A phenylalanine near the C-terminus of our target, a nucleotidyltransferase domain-containing protein from Spirochaetales, is cradled by both helices of an 84-residue minibinder. It marks one end of a long, mostly helical site where hydrophobic and charged side chains mingle.

Target sequence: MNEAEEIKKKLSEYFSQNEKIDTVLLFGSFSKGTFNENSDIDIAVHSQLPLDYETLSTIQTELSLLCHREIDLSDLAQAEGIFLYQIMTTGVKIKIKPTVFVKYLTKALCFKEDFLPAIEYIRREKIRRFVNG

Starting binder: MSKEEIKAQIWIKAARTDEAPRQMARVYRAIRAVERPEPGASEERRARKVQRLRELLEEKIALYAEYERELQEFYELLAELDAL

A model of the two together, with the target as the first chain:
């Protein structure tokens, strides 16, 4: 078992003991397949109750000790735009509450959908010009 | 590639880029149907709807990725034609 699989196992066991954190996704180099011995571990977490800085800092410290790595912990509820989109579409799933996963996947896709009318207008104009040219 | 070959490829890409929006509209309607309130639905029924919604959202992601790729290829061909 390589180090990446060991890290996933450690994270799964850690978060299984924390009922407040219902969804955990790994992203960044881990999700891109570029993870190596010098990589930080990027983690997004979700709780039904607001996560304050002290709670996130505590989890980050405990995980850093557990994994012997620098941990970059993000609150999924605060993620937006392309950042949220990358987490939700490429993230490695450590712990998933299905309703939460679907909620934030929907939010991530709404970001893309905001641009769709303009994209469609431009495409149709380009096609019209090609056909008439 | 000849001018006529470039034009043929543009027609293929234009038709392909039209398909993704139609499929996105279909998926959008399916999502709305799954999201329709169903008072009294069992816990099992609600779980199946969540799973179905996830599947439809993942299909939408794939459609967006394909659409973006097809659009990039389409615009590149148009630029190539304009350079002739």
């Amino acid at each position: 078992m390589n180090e990446a699989e060991e890290i996933k196992k450690k994270l799964s066991e850690y978060f299984s003991q924390n009922e407040k954190i219902d969804t955990v996704l790994l992203f960044g180099s881990f999700s891109k397949g570029t993870f190596n011995e010098n990589s930080d571990i990027d983690i997004a977490v979700h709780s039904q109750l607001p996560l304050d800085y002290e709670t996130l800092s505590t989890i980050q410290t405990e995980l850093s000790l557990l994994c012997h790595r620098e941990i970059d912990l993000s609150d999924l509820a605060q993620a937006e735009g392309i950042f949220l989109y990358q987490i939700m579409t490429t993230g490695v799933k450590i712990k998933i509450k299905p309703t939460v996963f679907v909620k934030y996947l929907t939010k991530a896709l709404c970001f893309k959908e905001d641009f769709l009318p303009a994209i469609e207008y431009i495409r149709r104009e380009k096609i019209r010009r090609f056909v008439n040219g | 590639m000849s001018k006529e070959e470039i034009k043929a490829q543009i027609w293929i890409k234009a038709a392909r880029t039209d398909e993704a929006p139609r499929q996105m509209a279909r998926v959008y309607r399916a999502i709305r149907a799954v999201e329709r309130p169903e008072p009294g639905a069992s816990e099992e029924r609600r779980a199946r709807k969540v799973q179905r919604l996830r599947e439809l959202l993942e299909e939408k992601i794939a459609l967006y990725a394909e659409y973006e790729r097809e659009l990039q290829e389409f615009y590149e061909l148009l630029a190539e034609l304009d350079a002739l």

That phenylalanine is F130. The binder's first helix stays near it, while the second runs along the site, from the target's P98 past L105 and L109 to K126. All structures and binding outcomes here are computational estimates, and none has been measured. Each variant is built on, and compared with, the best design so far: the incumbent.

## Variant 1: I61A

With I61A, the modelled interaction gets much weaker. The isoleucine, midway along binder helix 2, rests against the target's T89, L105 and L109. Alanine probably leaves that hydrophobic patch underfilled in this design, and no reliable bound structure emerges.

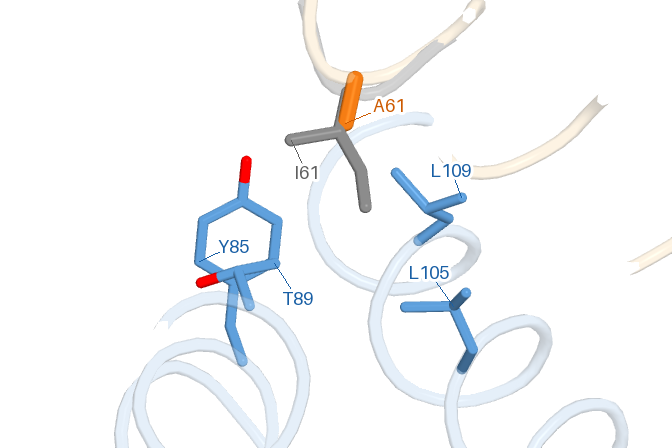
I61A overlaid on the incumbent's pose, with the old side chain gray, the new one orange, and target residues Y85, T89, L105 and L109 blue. Each close-up shows one of several predicted models, with close polar atoms joined by dashes; the discussion ignores those that don't recur across predictions.

## Variant 2: W11I+D18W+I61M+Y64K

W11I+D18W+I61M+Y64K is far less likely to bind, by the model, and cannot be placed with confidence. It removes the binder's D18 salt bridge to target R123 and puts a lysine where Y64 lay against target K112. Either could hurt, as could reshaping positions 11 and 61.

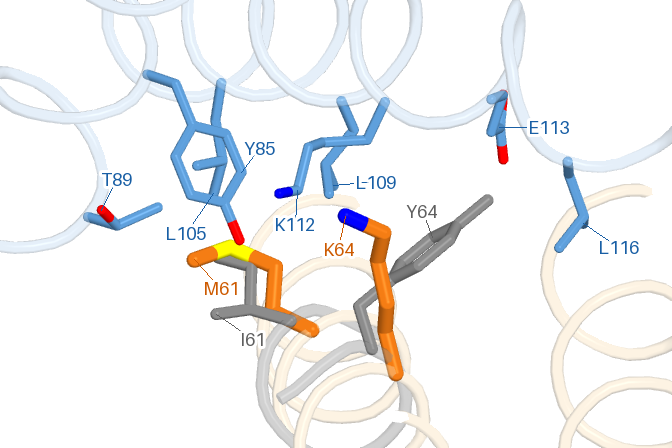
Y64K and I61M on the incumbent's pose, beside target T89, L109, K112 and E113.

## Variant 3: I10L+W11M+P21I+Y67F

Predicted binding falls sharply with I10L+W11M+P21I+Y67F. The binder's L10 and M11 still meet target F130, and I21 reaches target E120. Without its hydroxyl, however, position 67 loses hydrogen bonds to the target's E120 and R123, a plausible cause that this combination cannot isolate.

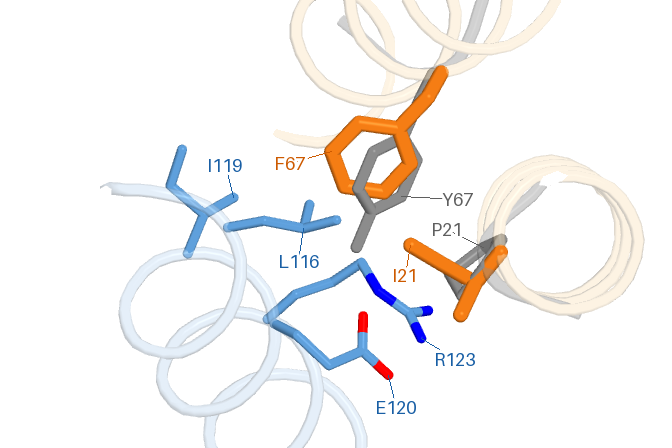
Y67F and P21I with target L116, I119, E120 and R123.

## Variant 4: L57I+I61L

L57I+I61L greatly weakens the modelled interaction. Both original side chains sit on the target's L105 and L109. The swap preserves size and hydrophobicity yet leaves the pose uncertain, suggesting that where a side chain branches matters here.

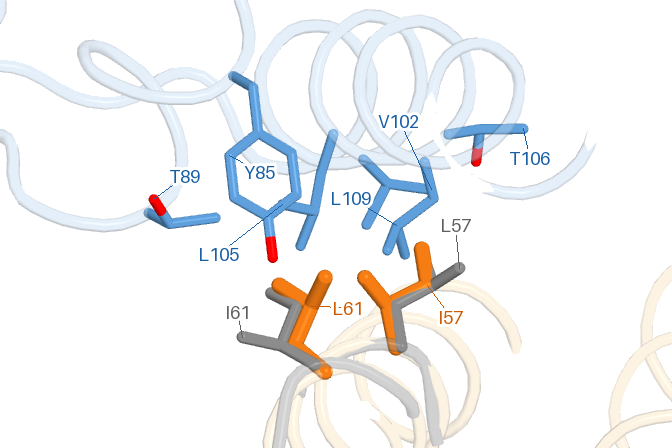
L57I+I61L overlaid on the incumbent's pose near target V102, L105 and L109.

## Variant 5: T17A+L57S

The model makes T17A+L57S much less likely to bind, with no dependable pose. Binder T17 only grazes the target, so suspicion falls on the small, polar serine replacing a leucine that covered target L105 and L109.

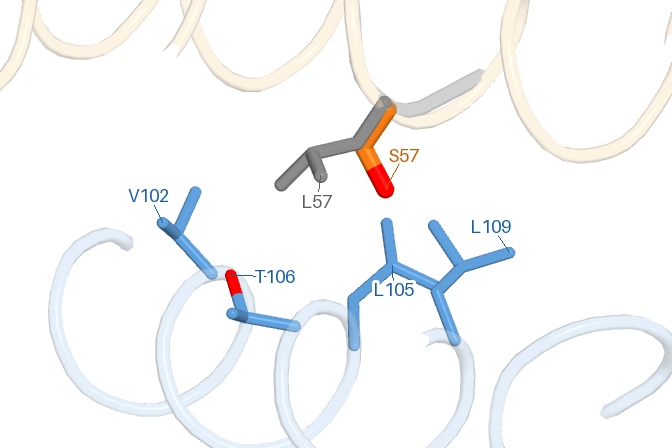
L57S on the incumbent's pose, facing target V102, L105, T106 and L109.

## Variant 6: T17Q+I61A

T17Q+I61A also brings a steep drop in predicted binding. No trustworthy structure shows what the glutamine does near target R123, but I61A alone already causes a large loss in this background.

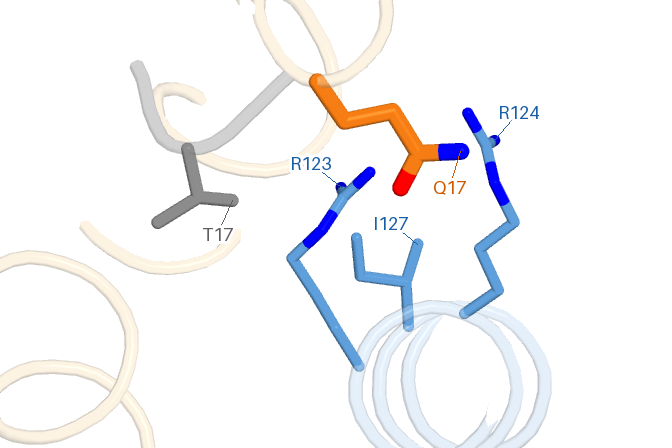
T17Q overlaid on the incumbent's pose beside target R123, R124 and I127.

## Variant 7: E58P+Y64V+L71F+F74W

Under E58P+Y64V+L71F+F74W, the modelled interaction is far weaker and the pose unresolved. Proline may distort binder helix 2, valine lacks the tyrosine's reach across target L109 to L116, and the larger rings may crowd target R123 and I127. Their effects cannot be separated.

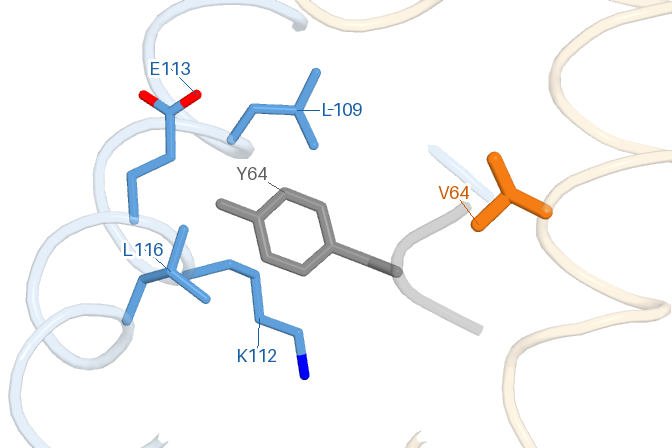
Y64V on the incumbent's pose, with target L109, K112, E113 and L116.

## Variant 8: A14E+Y64E

A14E+Y64E is much less likely to bind, by the model. One glutamate would face the target's hydrophobic I127, and the other its L109, L116 and acidic E113. Burying those charges is probably costly, though there is no reliable pose to check.

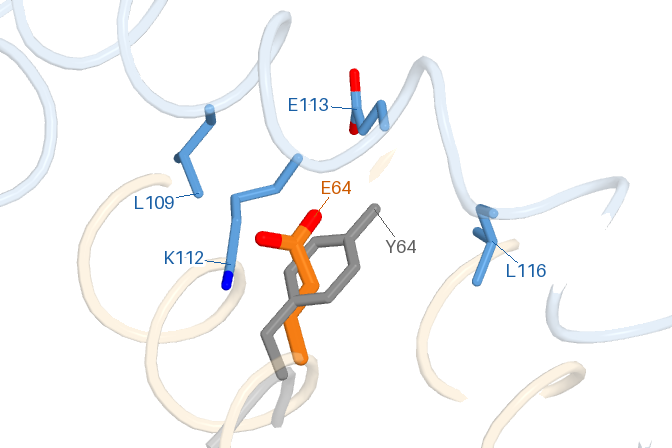
Y64E overlaid on the incumbent's pose among target L109, K112, E113 and L116.

## Variant 9: E68D+L78Y

Computed binding is far weaker for E68D+L78Y, and its placement is doubtful. The shorter aspartate may miss the salt bridge to target K112, while tyrosine may fit poorly in the leucine's spot against target K126 and F130.

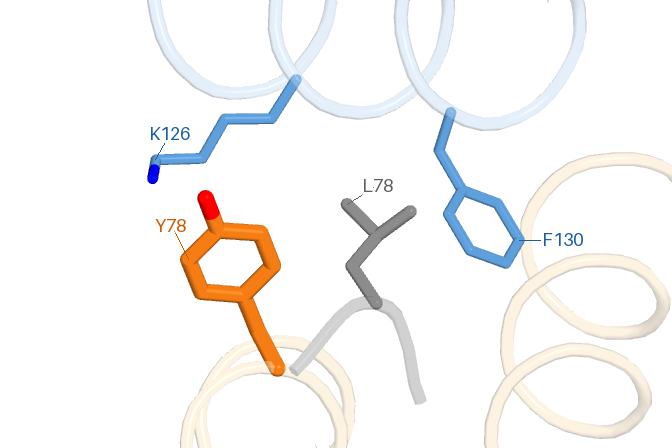
L78Y beside target K126 and F130.

## Variant 10: L57G

L57G makes the modelled interaction much weaker, leaving no convincing complex. Glycine removes the side chain that lay on target L105 and L109, and it tends to loosen helices, so both effects may contribute.

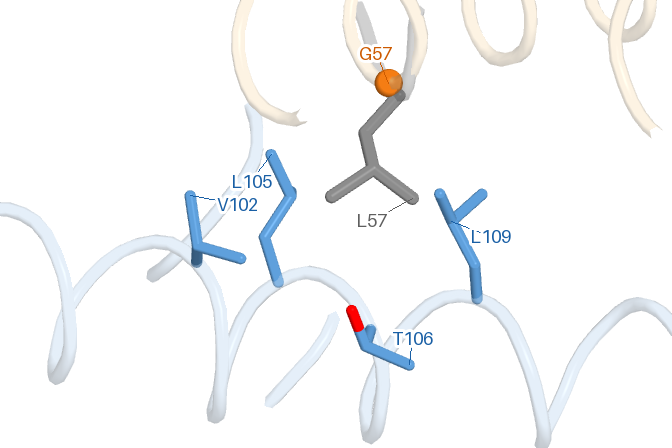
L57G on the incumbent's pose, opposite target V102, L105, T106 and L109.

## Variant 11: A14I

With A14I, the modelled interaction gets stronger. Alanine on binder helix 1 touches only target I127, whereas isoleucine reaches F130 too, plausibly filling spare hydrophobic space. Nearby, binder T17 settles against target R123, although binder Y67 loses its packing against E120. A14I is carried forward.

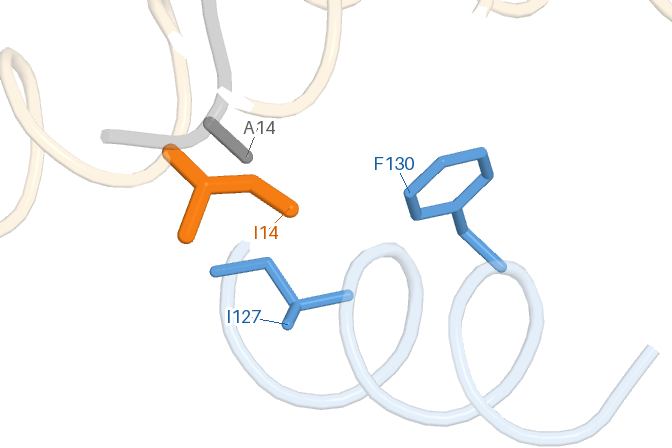
A14I with target I127 and F130.

## Variant 12: Y28N+R54V

Y28N+R54V is more likely to bind, by the model, and becomes the incumbent. Valine keeps the arginine's contact with target F101 but removes a positive charge beside target K93, which now forms a salt bridge with binder E58. Relieved repulsion seems the likely benefit, despite a few lost contacts elsewhere. Binder N28 merely brushes target E113, but a contribution from it cannot be excluded.

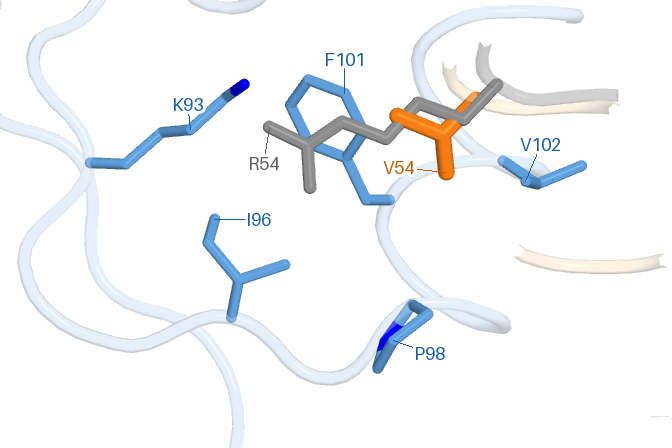
R54V near target K93, P98, F101 and V102.

## Variant 13: D18Y+P21Y+L57V+E58F

Predicted binding weakens with D18Y+P21Y+L57V+E58F. The salt bridges from binder positions 18 and 58 to target R123 and K93 disappear, and V57 touches only target L105 where leucine also spanned V102 and L109. New aromatic packing at positions 21 and 58 apparently fails to compensate.

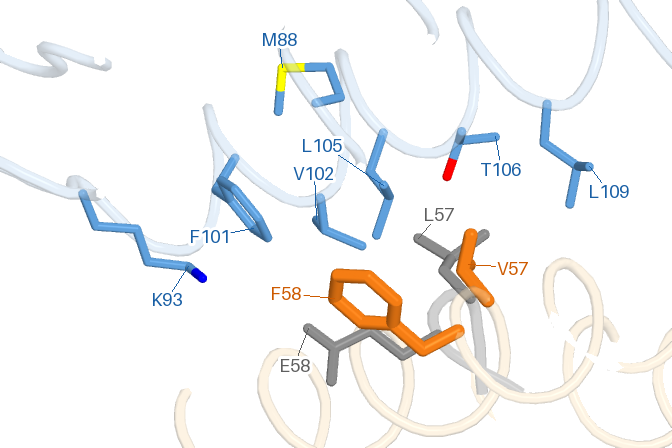
L57V and E58F with target K93, F101, V102, L105 and L109.

## Variant 14: W11R+P21L+I61A+Y64L

W11R+P21L+I61A+Y64L strengthens the modelled interaction, and all four mutations are kept. Binder R11 still lies against target F130, A61 meets L109, and L64 retains only K112, while L21 makes little contact. Elsewhere, the target's E113 gains a hydrogen bond from binder N28 and packing from K60, and its R123 gains packing from Y67.

I61A was damaging alone, so context evidently matters. Smaller side chains at both 61 and 64 may let the helix seat differently, but no single mutation can take the credit.

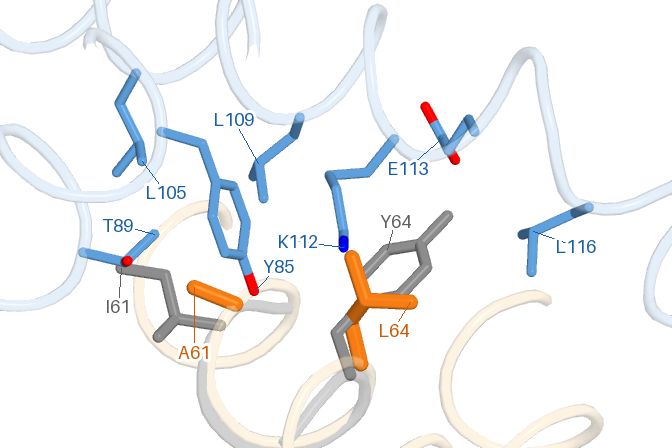
Y64L and I61A beside target T89, L105, L109, K112 and E113.

## Variant 15: E58V+L64R

By the model, E58V+L64R is far less likely to bind. Valine gives up the salt bridge to target K93. Arginine hydrogen-bonds to the backbone of target K112 but brings positive charge toward that lysine, and binder A61 loses touch with target L109. Either mutation could be responsible.

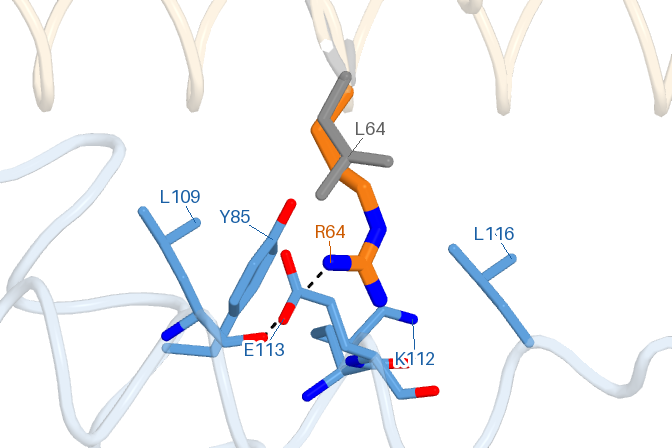
L64R among target Y85, L109, K112, E113 and L116.

## Variant 16: L57P

The modelled interaction gets weaker with L57P. Proline keeps target V102 and L105 but loses L109, and the binder's V50 and L53 let go of target P98, T99 and V102. That pattern suggests a disturbance along the early part of helix 2.

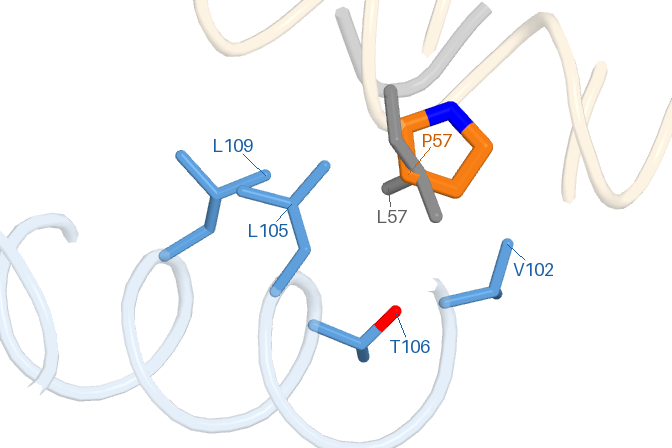
L57P facing target V102, L105, T106 and L109.

## Variant 17: T17Q

T17Q leaves predicted binding essentially unchanged, so the incumbent stays. Glutamine leans on target R123 and hydrogen-bonds to it, just as threonine now does. The binder's N28 hydrogen bond to target E113 and its Y67 contact with I119 lapse without evident cost.

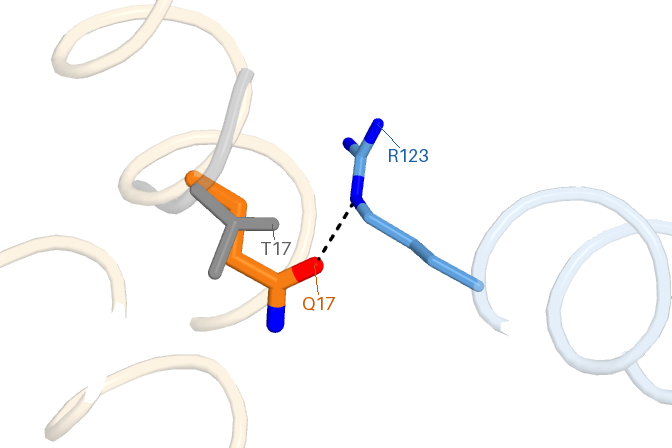
T17Q beside target R123.

## Variant 18: Q51M+A61W+F74W+L78E

Q51M+A61W+F74W+L78E is less likely to bind, by the model. Binder M51 gains target P98, W61 spreads over Y85, T89 and L109, and W74 shifts from K126 to R123. Binder E78 forms a salt bridge with target K126, but positions 78 and 81 both lose F130. Uncovering that ring may outweigh the gains, though the contacts do not settle it.

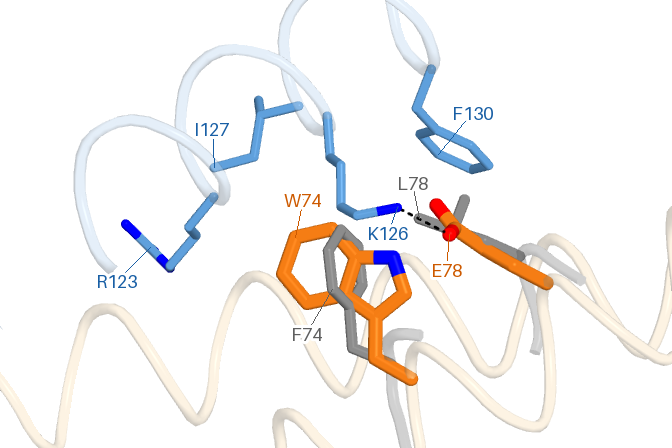
F74W and L78E with target R123, K126, I127 and F130.

## What this target wants

The best design is variant 14, which carries W11R+A14I+P21L+Y28N+R54V+I61A+Y64L. Its interface is confidently predicted, and its modelled interaction is far stronger than the starting binder's.

Final binder: MSKEEIKAQIRIKIARTDEALRQMARVNRAIRAVERPEPGASEERRARKVQRLVELLEEKAALLAEYERELQEFYELLAELDAL

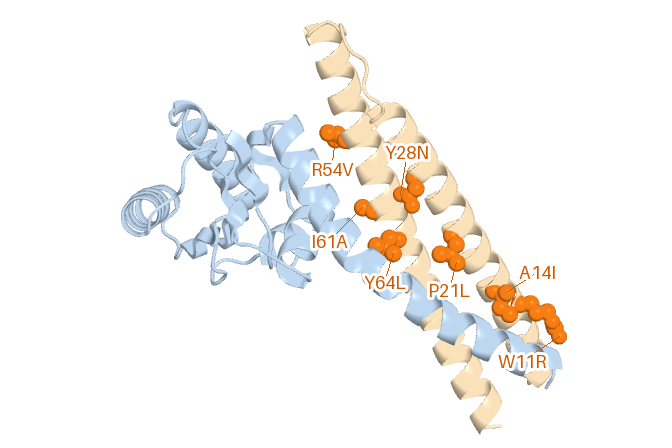
The final complex, with the target pale blue, the binder pale orange and side chains that differ from the start as orange spheres.

The predictions favor hydrophobic cover at both ends of the site. Around the target's I127 and F130, that means isoleucine at binder position 14, the only gain traced to a single mutation, supported by I10, F74, L78 and L81. Over the target's V102, L105 and L109, it means leucine at binder position 57, since every variant that replaces it fares worse.

They also favor complementary charge. The binder's D18, E58, K60 and E68 pair with the target's R123, K93, E113 and K112 respectively, while a neutral residue at position 54 avoids repelling K93. Binder Y67 offers a hydroxyl to target E120, and either threonine or glutamine at 17 serves R123.

Binder positions 61 and 64 depend on their surroundings: alanine and leucine work in the final combination, though that alanine alone harms the starting design. The predictions argue against glycine or proline at 57 and, on the less direct evidence of combined mutations, against charge at 64 or trading salt bridges and F130 contacts for extra bulk.